The target was thioredoxin: MDELEAIRQKKMERLQTMTSGEVLVLDDNNLAETVREHPFVVLDCWAEWCGPCKMVAPVIEELAKEYAGRITFAKLNIDENTGTATKYRISAIPTMLVFRNGEMAGQIIGALPKNHIEQKLQEFM

The starting binder was a 115-residue nanobody: QLQLVESGGGLVQAGGSMRLSCAASRNIRGNIVGWHRQAPGKQRELVAKILVKLHHYADSVKGRFTISRDNTKNTVYLQMNSLKVEDTAVYYCAAEDMDLNEDYWGQGTQVTVSS

Folding the sequences together gives this model.
């Protein structure tokens, strides 16, 4: 009986998250739920020792604001979340994992400027 | 309820150009909006789609067709250049609402390319 109300409440929370323009911080425990609840997710996989990862982080923050309400940007530290690193066989960082409708659609490897990231994201629409 | 109305179709000679419009009854900024086409006896196929400033094109139309939107008019356009007889089809505007797992479709507009 309350299943429809629970669905509406979850949708409202997701819409608030999507429209905030914030980069979500994910871990091995919440990644699956997040990609299930958000139709288009870009996950920045990084580690503290990764200099190029620090260069791409502000680009990810800019994209999150620009695509708020349409594309959900998130980040995940692979040293702290080895389950994700193993599951998706991440062998280089930075790597952005791209999810569409709850499924991995592909990945974008390397530190790229904003317009190159956008060009590659067009492949996953 | 979202309604989509296509316009701009008609008859054009091969090599010509045509622009289709898709007017939405409300704001569609959060939707992936696209054009599909169905030729007689064929399955409906994606032509192009747009999300914010990201766009995607079918291989058969790359370089000839351009999808765009007018932020102030809730309208999506398909500019079709260098038209070929094989582009003849009914063209449909569609908007994807992933939150409700529903798609919205317009009525279609006929494009006929004569040799």
């Amino acid at each position: 009986m309350d299943e429809l109300e629970a669905i509406r409440q979850k949708k409202m929370e997701r819409l608030q998250t999507m429209t905030s323009g914030e980069v979500l911080v994910l871990d091995d425990n919440n990644l699956a739920e997040t990609v299930r609840e958000h139709p288009f997710v870009v996950l920045d996989c990084w580690a503290e020792w990764c200099g190029p990862c620090k260069m791409v982080a502000p680009v990810i923050e800019e994209l999150a604001k620009e695509y708020a309400g349409r594309i959900t940007f998130a980040k995940l530290n692979i040293d702290e979340n080895t389950g994700t690193a193993t599951k998706y066989r991440i062998s280089a960082i930075p790597t952005m994992l791209v999810f569409r409708n709850g499924e991995m659609a592909g990945q974008i490897i390397g530190a790229l400027p904003k317009n190159h990231i956008e060009q590659k994201l067009q492949e996953f629409m | 309820q979202l309604q989509l109305v296509e316009s701009g179709g008609g008859l054009v000679q091969a090599g010509g150009s045509m622009r289709l419009s898709c007017a939405a009854s409300r704001n569609i900024r959060g939707n992936i909006v696209g054009w599909h086409r169905q030729a007689p006896g064929k399955q409906r196929e994606l032509v192009a789609k747009i999300l914010v400033k990201l766009h995607h094109y079918a291989d058969s139309v790359k370089g000839r067709f351009t999808i765009s939107r007018d932020n102030t008019k809730n309208t999506v356009y398909l500019q079709m250049n260098s038209l070929k007889v094989e582009d003849t089809a009914v063209y449909y505007c569609a908007a994807e609402d992933m939150d409700l797992n529903e798609d919205y479709w317009g009525q279609g507009t006929q494009v006929t390319v004569s040799s």

The site on the target took in the stretch from E66 to T72, the C-terminal helix and tail from K114 to M125, a patch around P39, F40 and R100, and the N-terminal helix. All structures and binding effects here were predicted, and none was measured. Each step made one swap in the incumbent, the best binder up to that point.

## Step 1: K53L

K53, in the binder's CDR2, formed salt bridges with target E66 and E118, close to the like-charged K114. K53L seemed to leave predicted affinity far lower. No reliable pose emerged, probably because leucine could pair with neither glutamate.

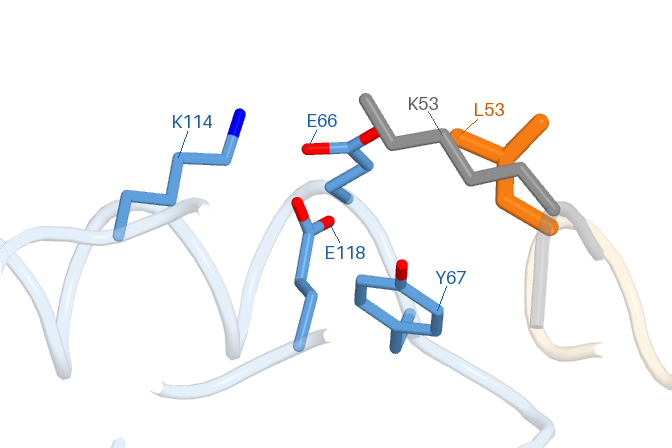
K53L is overlaid on the incumbent's pose, with the old side chain gray, the new one orange, and target E66, K114 and E118 blue. Each close-up shows one of several predicted models, with close polar atoms joined by dashes; only those that persist from model to model count as bonds in the text.

## Step 2: I50G

I50 of CDR2 only grazed target M125. With I50G, modelled binding appeared greatly diminished, and the binder could not be placed with confidence. So slight a contact did not explain the loss; the isoleucine may have supported the loop's shape.

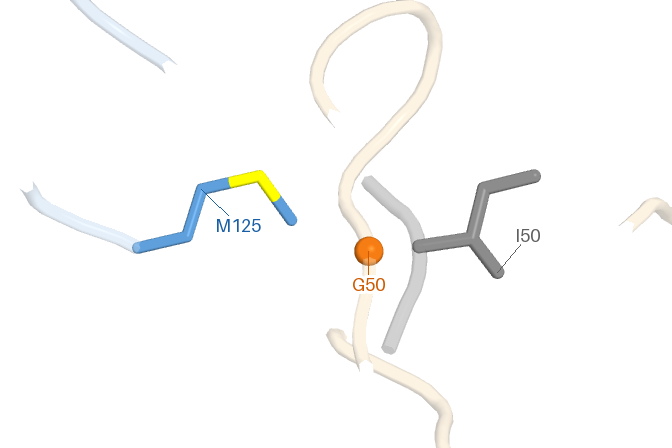
I50G is overlaid on the incumbent's pose beside target M125.

## Step 3: L51G

L51 of CDR2 lay against target F40, R70 and I71. Once L51G was introduced, the computed interaction weakened sharply. The pose became uncertain, as might follow from emptying a largely hydrophobic contact and loosening the backbone.

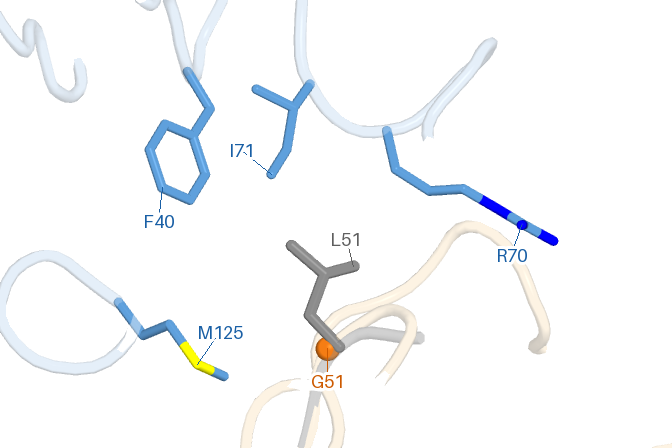
L51G is overlaid on the incumbent's pose near target F40, R70 and I71.

## Step 4: M98G

M98 of CDR3 rested on target P39 and R100. Predicted binding after M98G was worse than the incumbent's. There was no dependable pose, and glycine presumably left that patch uncovered.

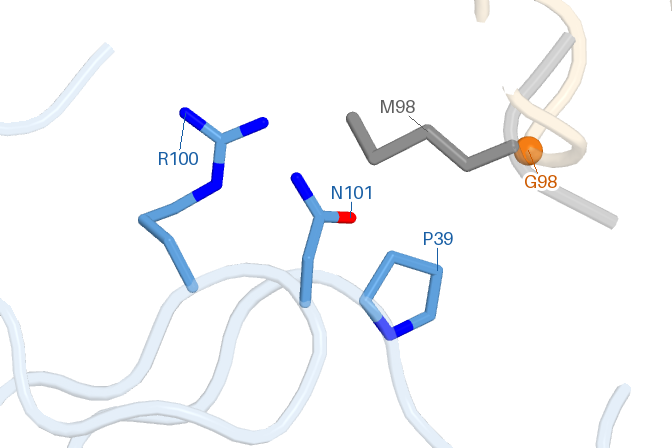
M98G is overlaid on the incumbent's pose near target P39 and R100.

## Step 5: L51M

L51M put methionine in place of the leucine against target F40, R70 and I71. It seemed to leave predicted affinity about where it was. Methionine kept those contacts and also reached target M125, suggesting that a similar hydrophobic bulk sufficed. The incumbent retained leucine.

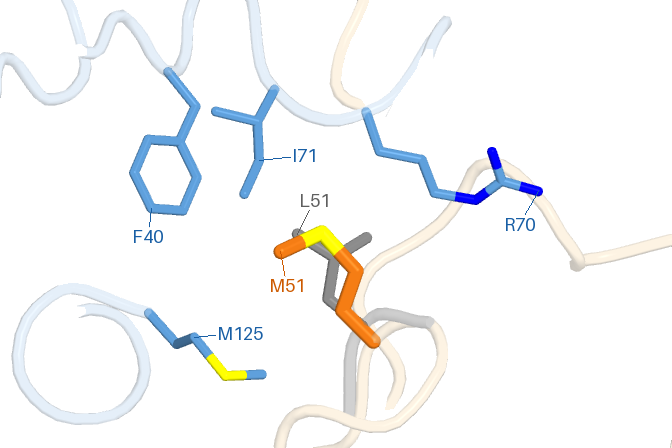
L51M is shown with target F40, R70, I71 and M125.

## Step 6: G30D

G30 of CDR1 scarcely reached target R70. In the presence of G30D, modelled binding appeared enhanced, and the swap was carried forward. The aspartate lay against R70 and formed a salt bridge with it, the likely source of the gain. A new salt bridge from binder E96 to target R100 may also have helped.

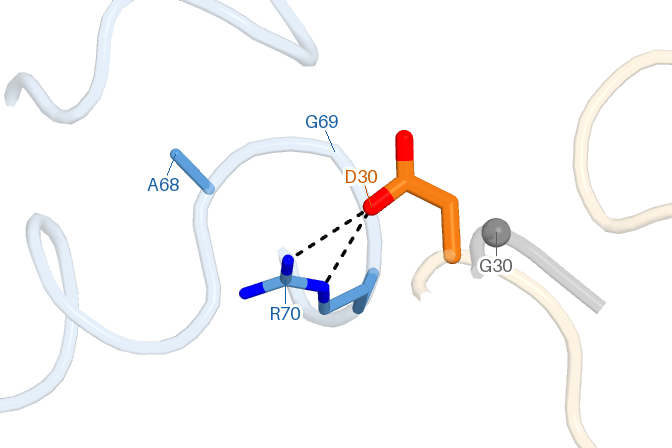
G30D is shown with target A68, G69 and R70.

## Step 7: L54S

L54 of CDR2 nestled among target Y67, E118, Q122 and M125. Once L54S was made, the computed interaction weakened greatly. No convincing pose remained; a small polar serine probably could not fill the space between the aromatic ring and the C-terminal helix.

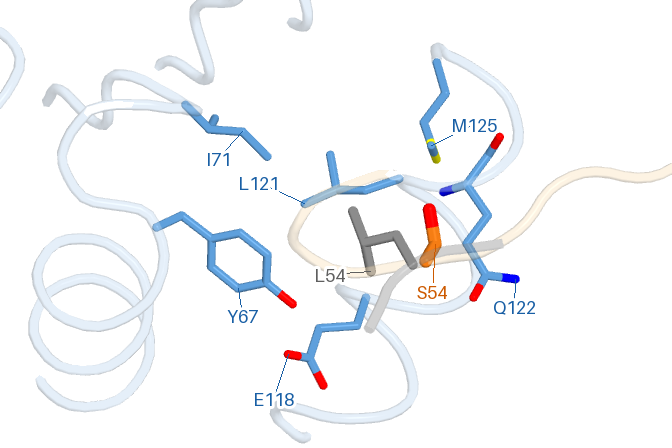
L54S is overlaid on the incumbent's pose among target Y67, E118, Q122 and M125.

## Step 8: L54I

L54I offered those same target residues an isomer of leucine. Predicted binding was worse than the incumbent's. Isoleucine touched the same partners, so the contacts gave no explanation, though branching nearer the backbone may have spoiled the fit.

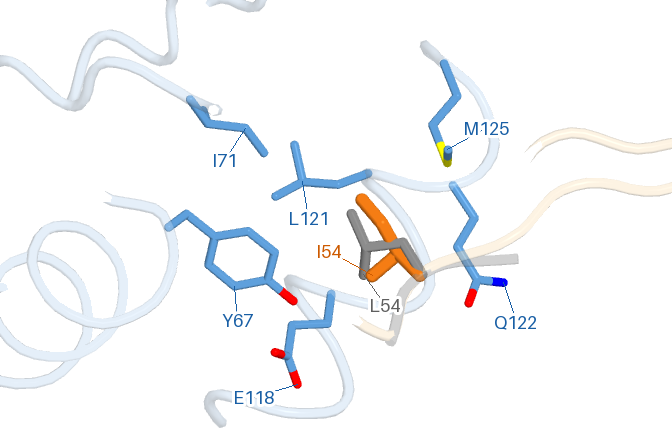
L54I is shown with target Y67, E118, Q122 and M125.

## Step 9: M98V

In this incumbent, binder M98 leaned on target P39. M98V seemed to lower predicted affinity. Valine only brushed the proline, and was probably too short to cover it despite being hydrophobic.

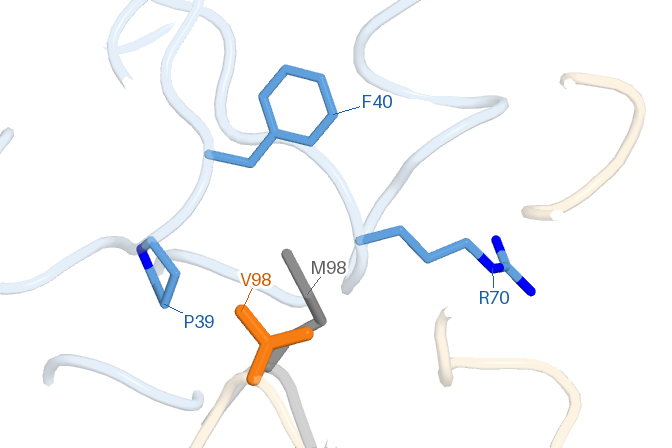
M98V is shown with target P39, F40 and R70.

## Step 10: H56K

H56 of CDR2 made glancing contact with target Q122 and E123. With H56K, modelled binding appeared stronger, and the swap joined G30D in the incumbent. The lysine hydrogen-bonded to the backbone of target M125. Its reach and positive charge plausibly suited the end of the target chain.

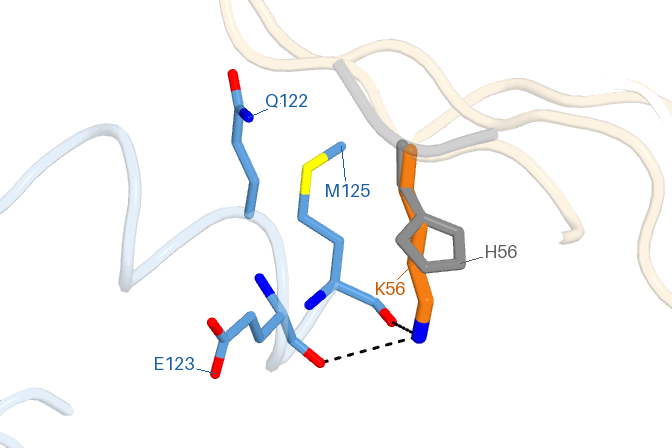
H56K is shown with target Q122, E123 and M125.

## Step 11: D30Q

Binder D30 lay against target R70 in a salt bridge. Once D30Q was introduced, the computed interaction weakened. Glutamine hardly touched the arginine, which suggested that the position needed negative charge more than mere polarity.

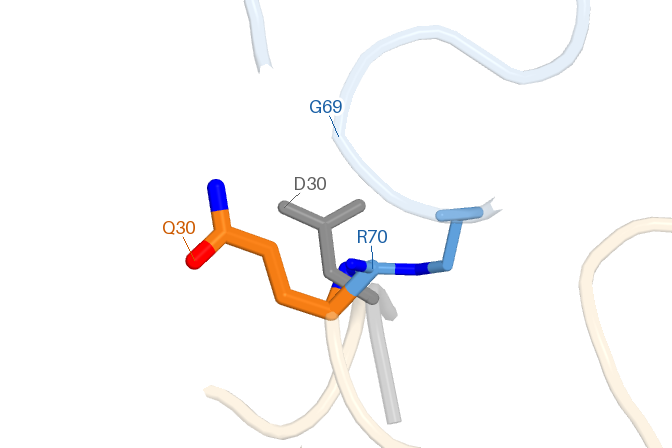
D30Q is shown with target G69 and R70.

## Step 12: I32T

I32 of CDR1 lightly touched target F40, R100 and M125. Predicted binding after I32T fell below the incumbent's. Threonine gained a hydrogen bond to target R70, but binder E96 lost its salt bridge to target R100, and binder D99 its backbone hydrogen bond to target R14. The isoleucine may have helped to position CDR3.

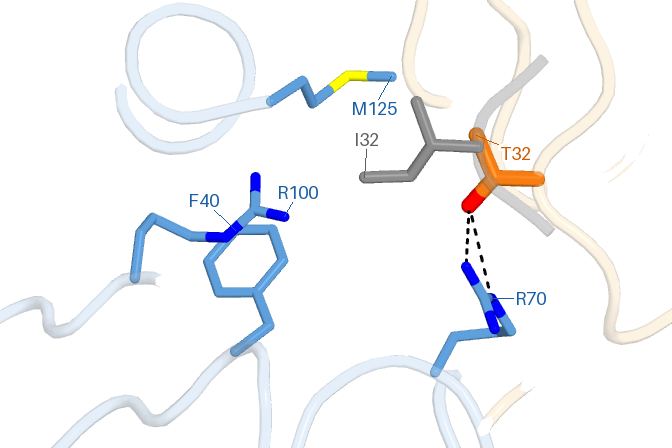
I32T is shown with target F40, R70, R100 and M125.

## Step 13: K53I

Binder K53 still bridged target E66 and E118. K53I seemed to leave predicted affinity much lower. As with leucine, no trustworthy pose emerged, again implying that a hydrophobic side chain could not stand in for the charge.

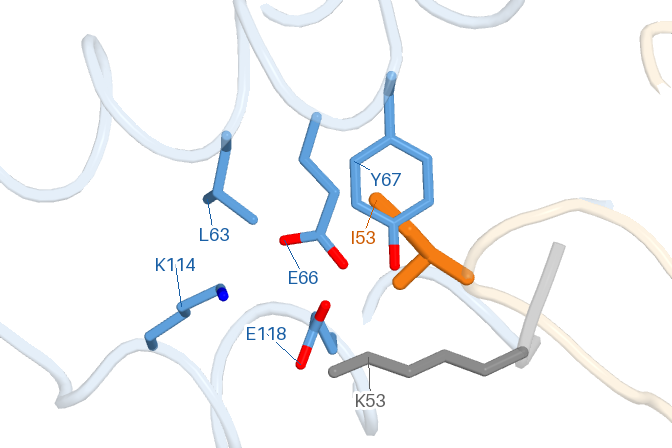
K53I is overlaid on the incumbent's pose near target E66, K114 and E118.

## Step 14: L54I with K56

L54I was repeated in the incumbent carrying H56K, where the leucine still met target Y67, E118, Q122 and M125. Modelled binding again appeared diminished. Isoleucine added target L121 to those partners, and binder K49 gained a hydrogen bond to the M125 backbone. These additions did not explain a loss, leaving side-chain shape as the likelier cause.

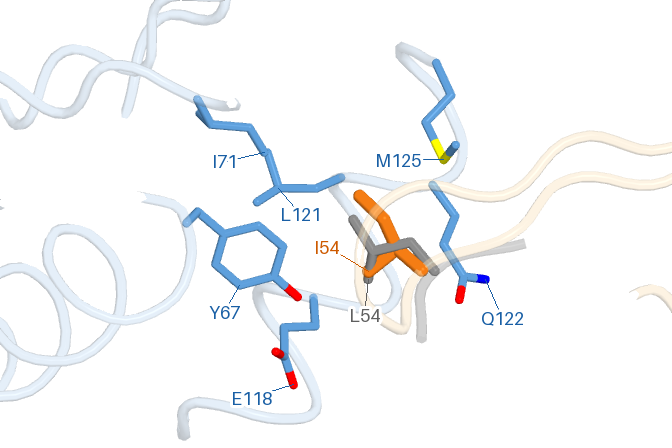
L54I is shown with target Y67, E118, L121, Q122 and M125.

## Step 15: L54T

L54T replaced the same leucine, between target Y67 and the C-terminal helix, with threonine. Once it was in place, the computed interaction weakened severely, and no pose could be trusted. Threonine probably combined the drawbacks of isoleucine's branching and serine's small, polar character.

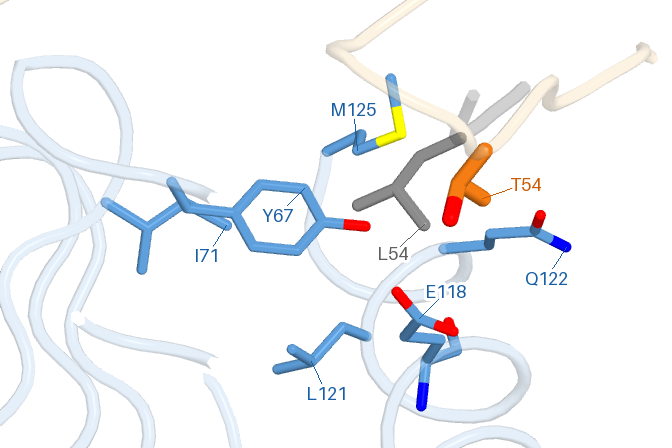
L54T is overlaid on the incumbent's pose among target Y67, E118, Q122 and M125.

## Step 16: D99Y

D99 of CDR3 made a salt bridge and a backbone hydrogen bond with target R14, and rested on L15 next to it. Predicted binding after D99Y was far better than the incumbent's, and the swap was kept alongside G30D/H56K.

The tyrosine lay against target M12, L15, Q16, H38 and P39 and hydrogen-bonded to H38. Spanning the N-terminal helix and this loop with a ring probably outweighed the lost salt bridge. Elsewhere, binder L54 reached target L121, binder L100 met target Q9, and binder R29 no longer held its charge close to target R70. Binder K49 took over from K56 in hydrogen-bonding to the target's M125 backbone.

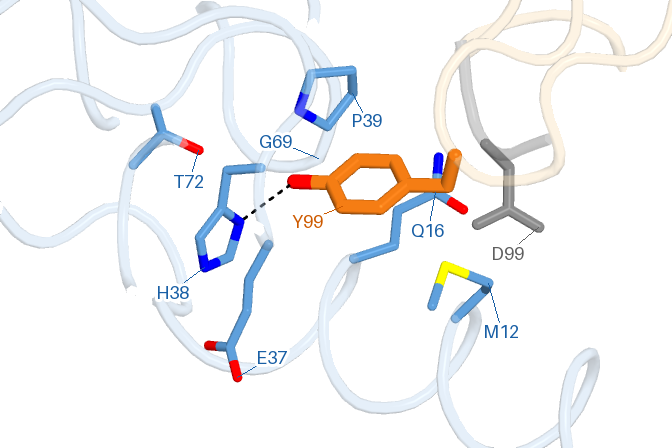
D99Y is shown with target M12, Q16, H38 and P39.

## Step 17: M98F

Binder M98 now lay across target P39, F40 and R70. M98F seemed to leave predicted affinity far lower. Phenylalanine kept those partners, but binder Y99 lost target Q16, binder L54 lost target L121, and the hydrogen bond to target M125 passed from binder K49 back to K56. The rigid ring may have shifted the binder where flexible methionine had adapted.

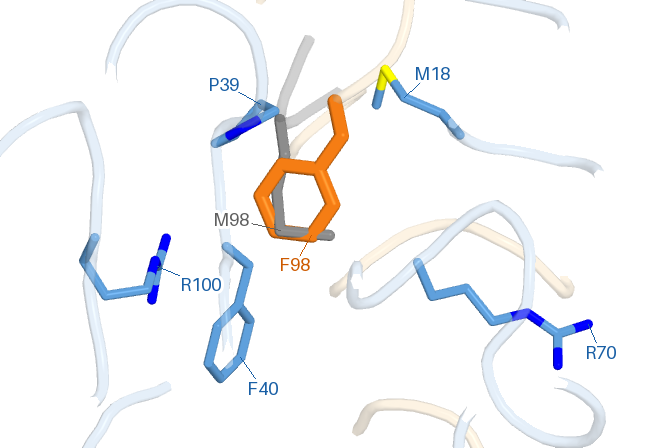
M98F is shown with target P39, F40 and R70.

## Step 18: L54Y

Binder L54 sat among target Y67, E118, L121, Q122 and M125. In the presence of L54Y, modelled binding appeared greatly reduced. No reliable pose was found, perhaps because the space could not take a long ring tipped with a hydroxyl.

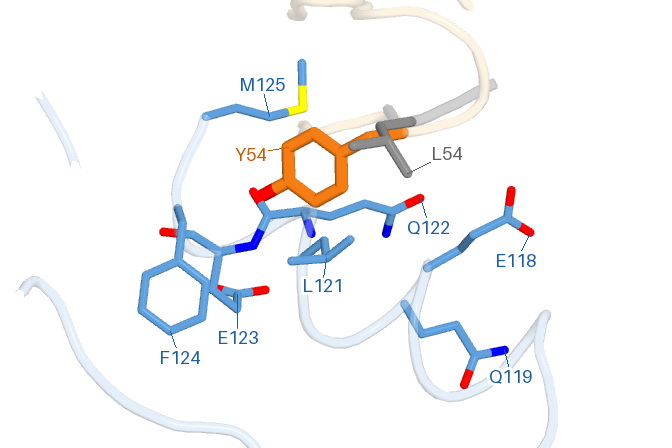
L54Y is overlaid on the incumbent's pose near target E118, L121, Q122 and M125.

## Step 19: L54F

L54F put phenylalanine among the leucine's same target neighbours. Once it was introduced, the computed interaction weakened. The ring kept those contacts and reached target I71, but binder L51 lost target F40 and binder E96 lost its salt bridge to target R100. The extra bulk was apparently accommodated at a cost to other contacts.

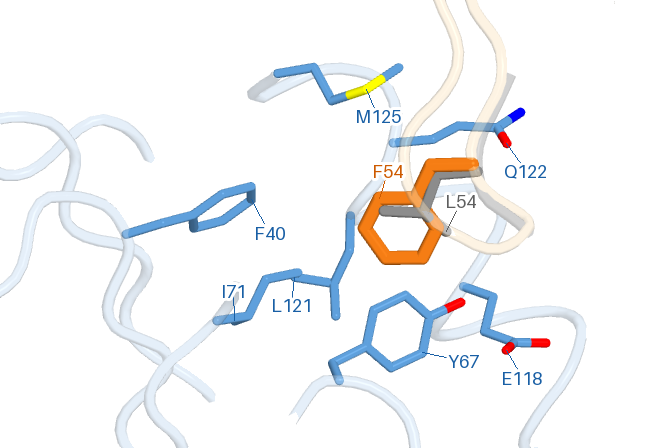
L54F is shown with target F40, Y67, I71, L121 and M125.

## What the target wanted

The highest-ranked variant carried G30D/H56K/D99Y and was predicted to bind far better than the start, with a confidently modelled interface.

Its sequence was: QLQLVESGGGLVQAGGSMRLSCAASRNIRDNIVGWHRQAPGKQRELVAKILVKLHKYADSVKGRFTISRDNTKNTVYLQMNSLKVEDTAVYYCAAEDMYLNEDYWGQGTQVTVSS

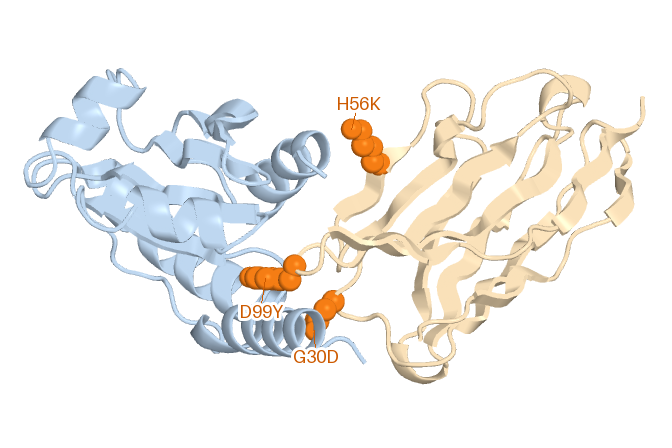
The final complex is shown with the target pale blue, the binder pale orange, and the side chains that differ from the start as orange spheres.

The predictions favored a hydrophobic core in CDR2 with matched charges around it. Binder position 54 did best with leucine, between target Y67 and the C-terminal helix, while position 51 took leucine or methionine against target F40 and I71. Lysine was preferred at 53, facing target E66 and E118, and aspartate at 30, facing target R70. Lysine also beat histidine at 56, although its hydrogen bond did not persist in the final model.

In CDR3, the predictions favored a flexible methionine at 98 over target P39, and a tyrosine at 99 between the target's N-terminal helix and H38, which gave the largest gain. The binder's isoleucines at 32 and 50 were worth keeping despite their light contacts, possibly as loop supports.

The swaps to avoid, on these models, were those that removed the charge at 30 or 53, put glycine at 50, 51 or 98, or put threonine at 32. Polar, β-branched or aromatic residues at 54 also fared poorly, as did valine or phenylalanine at 98. Touching more target residues did not by itself improve predicted binding.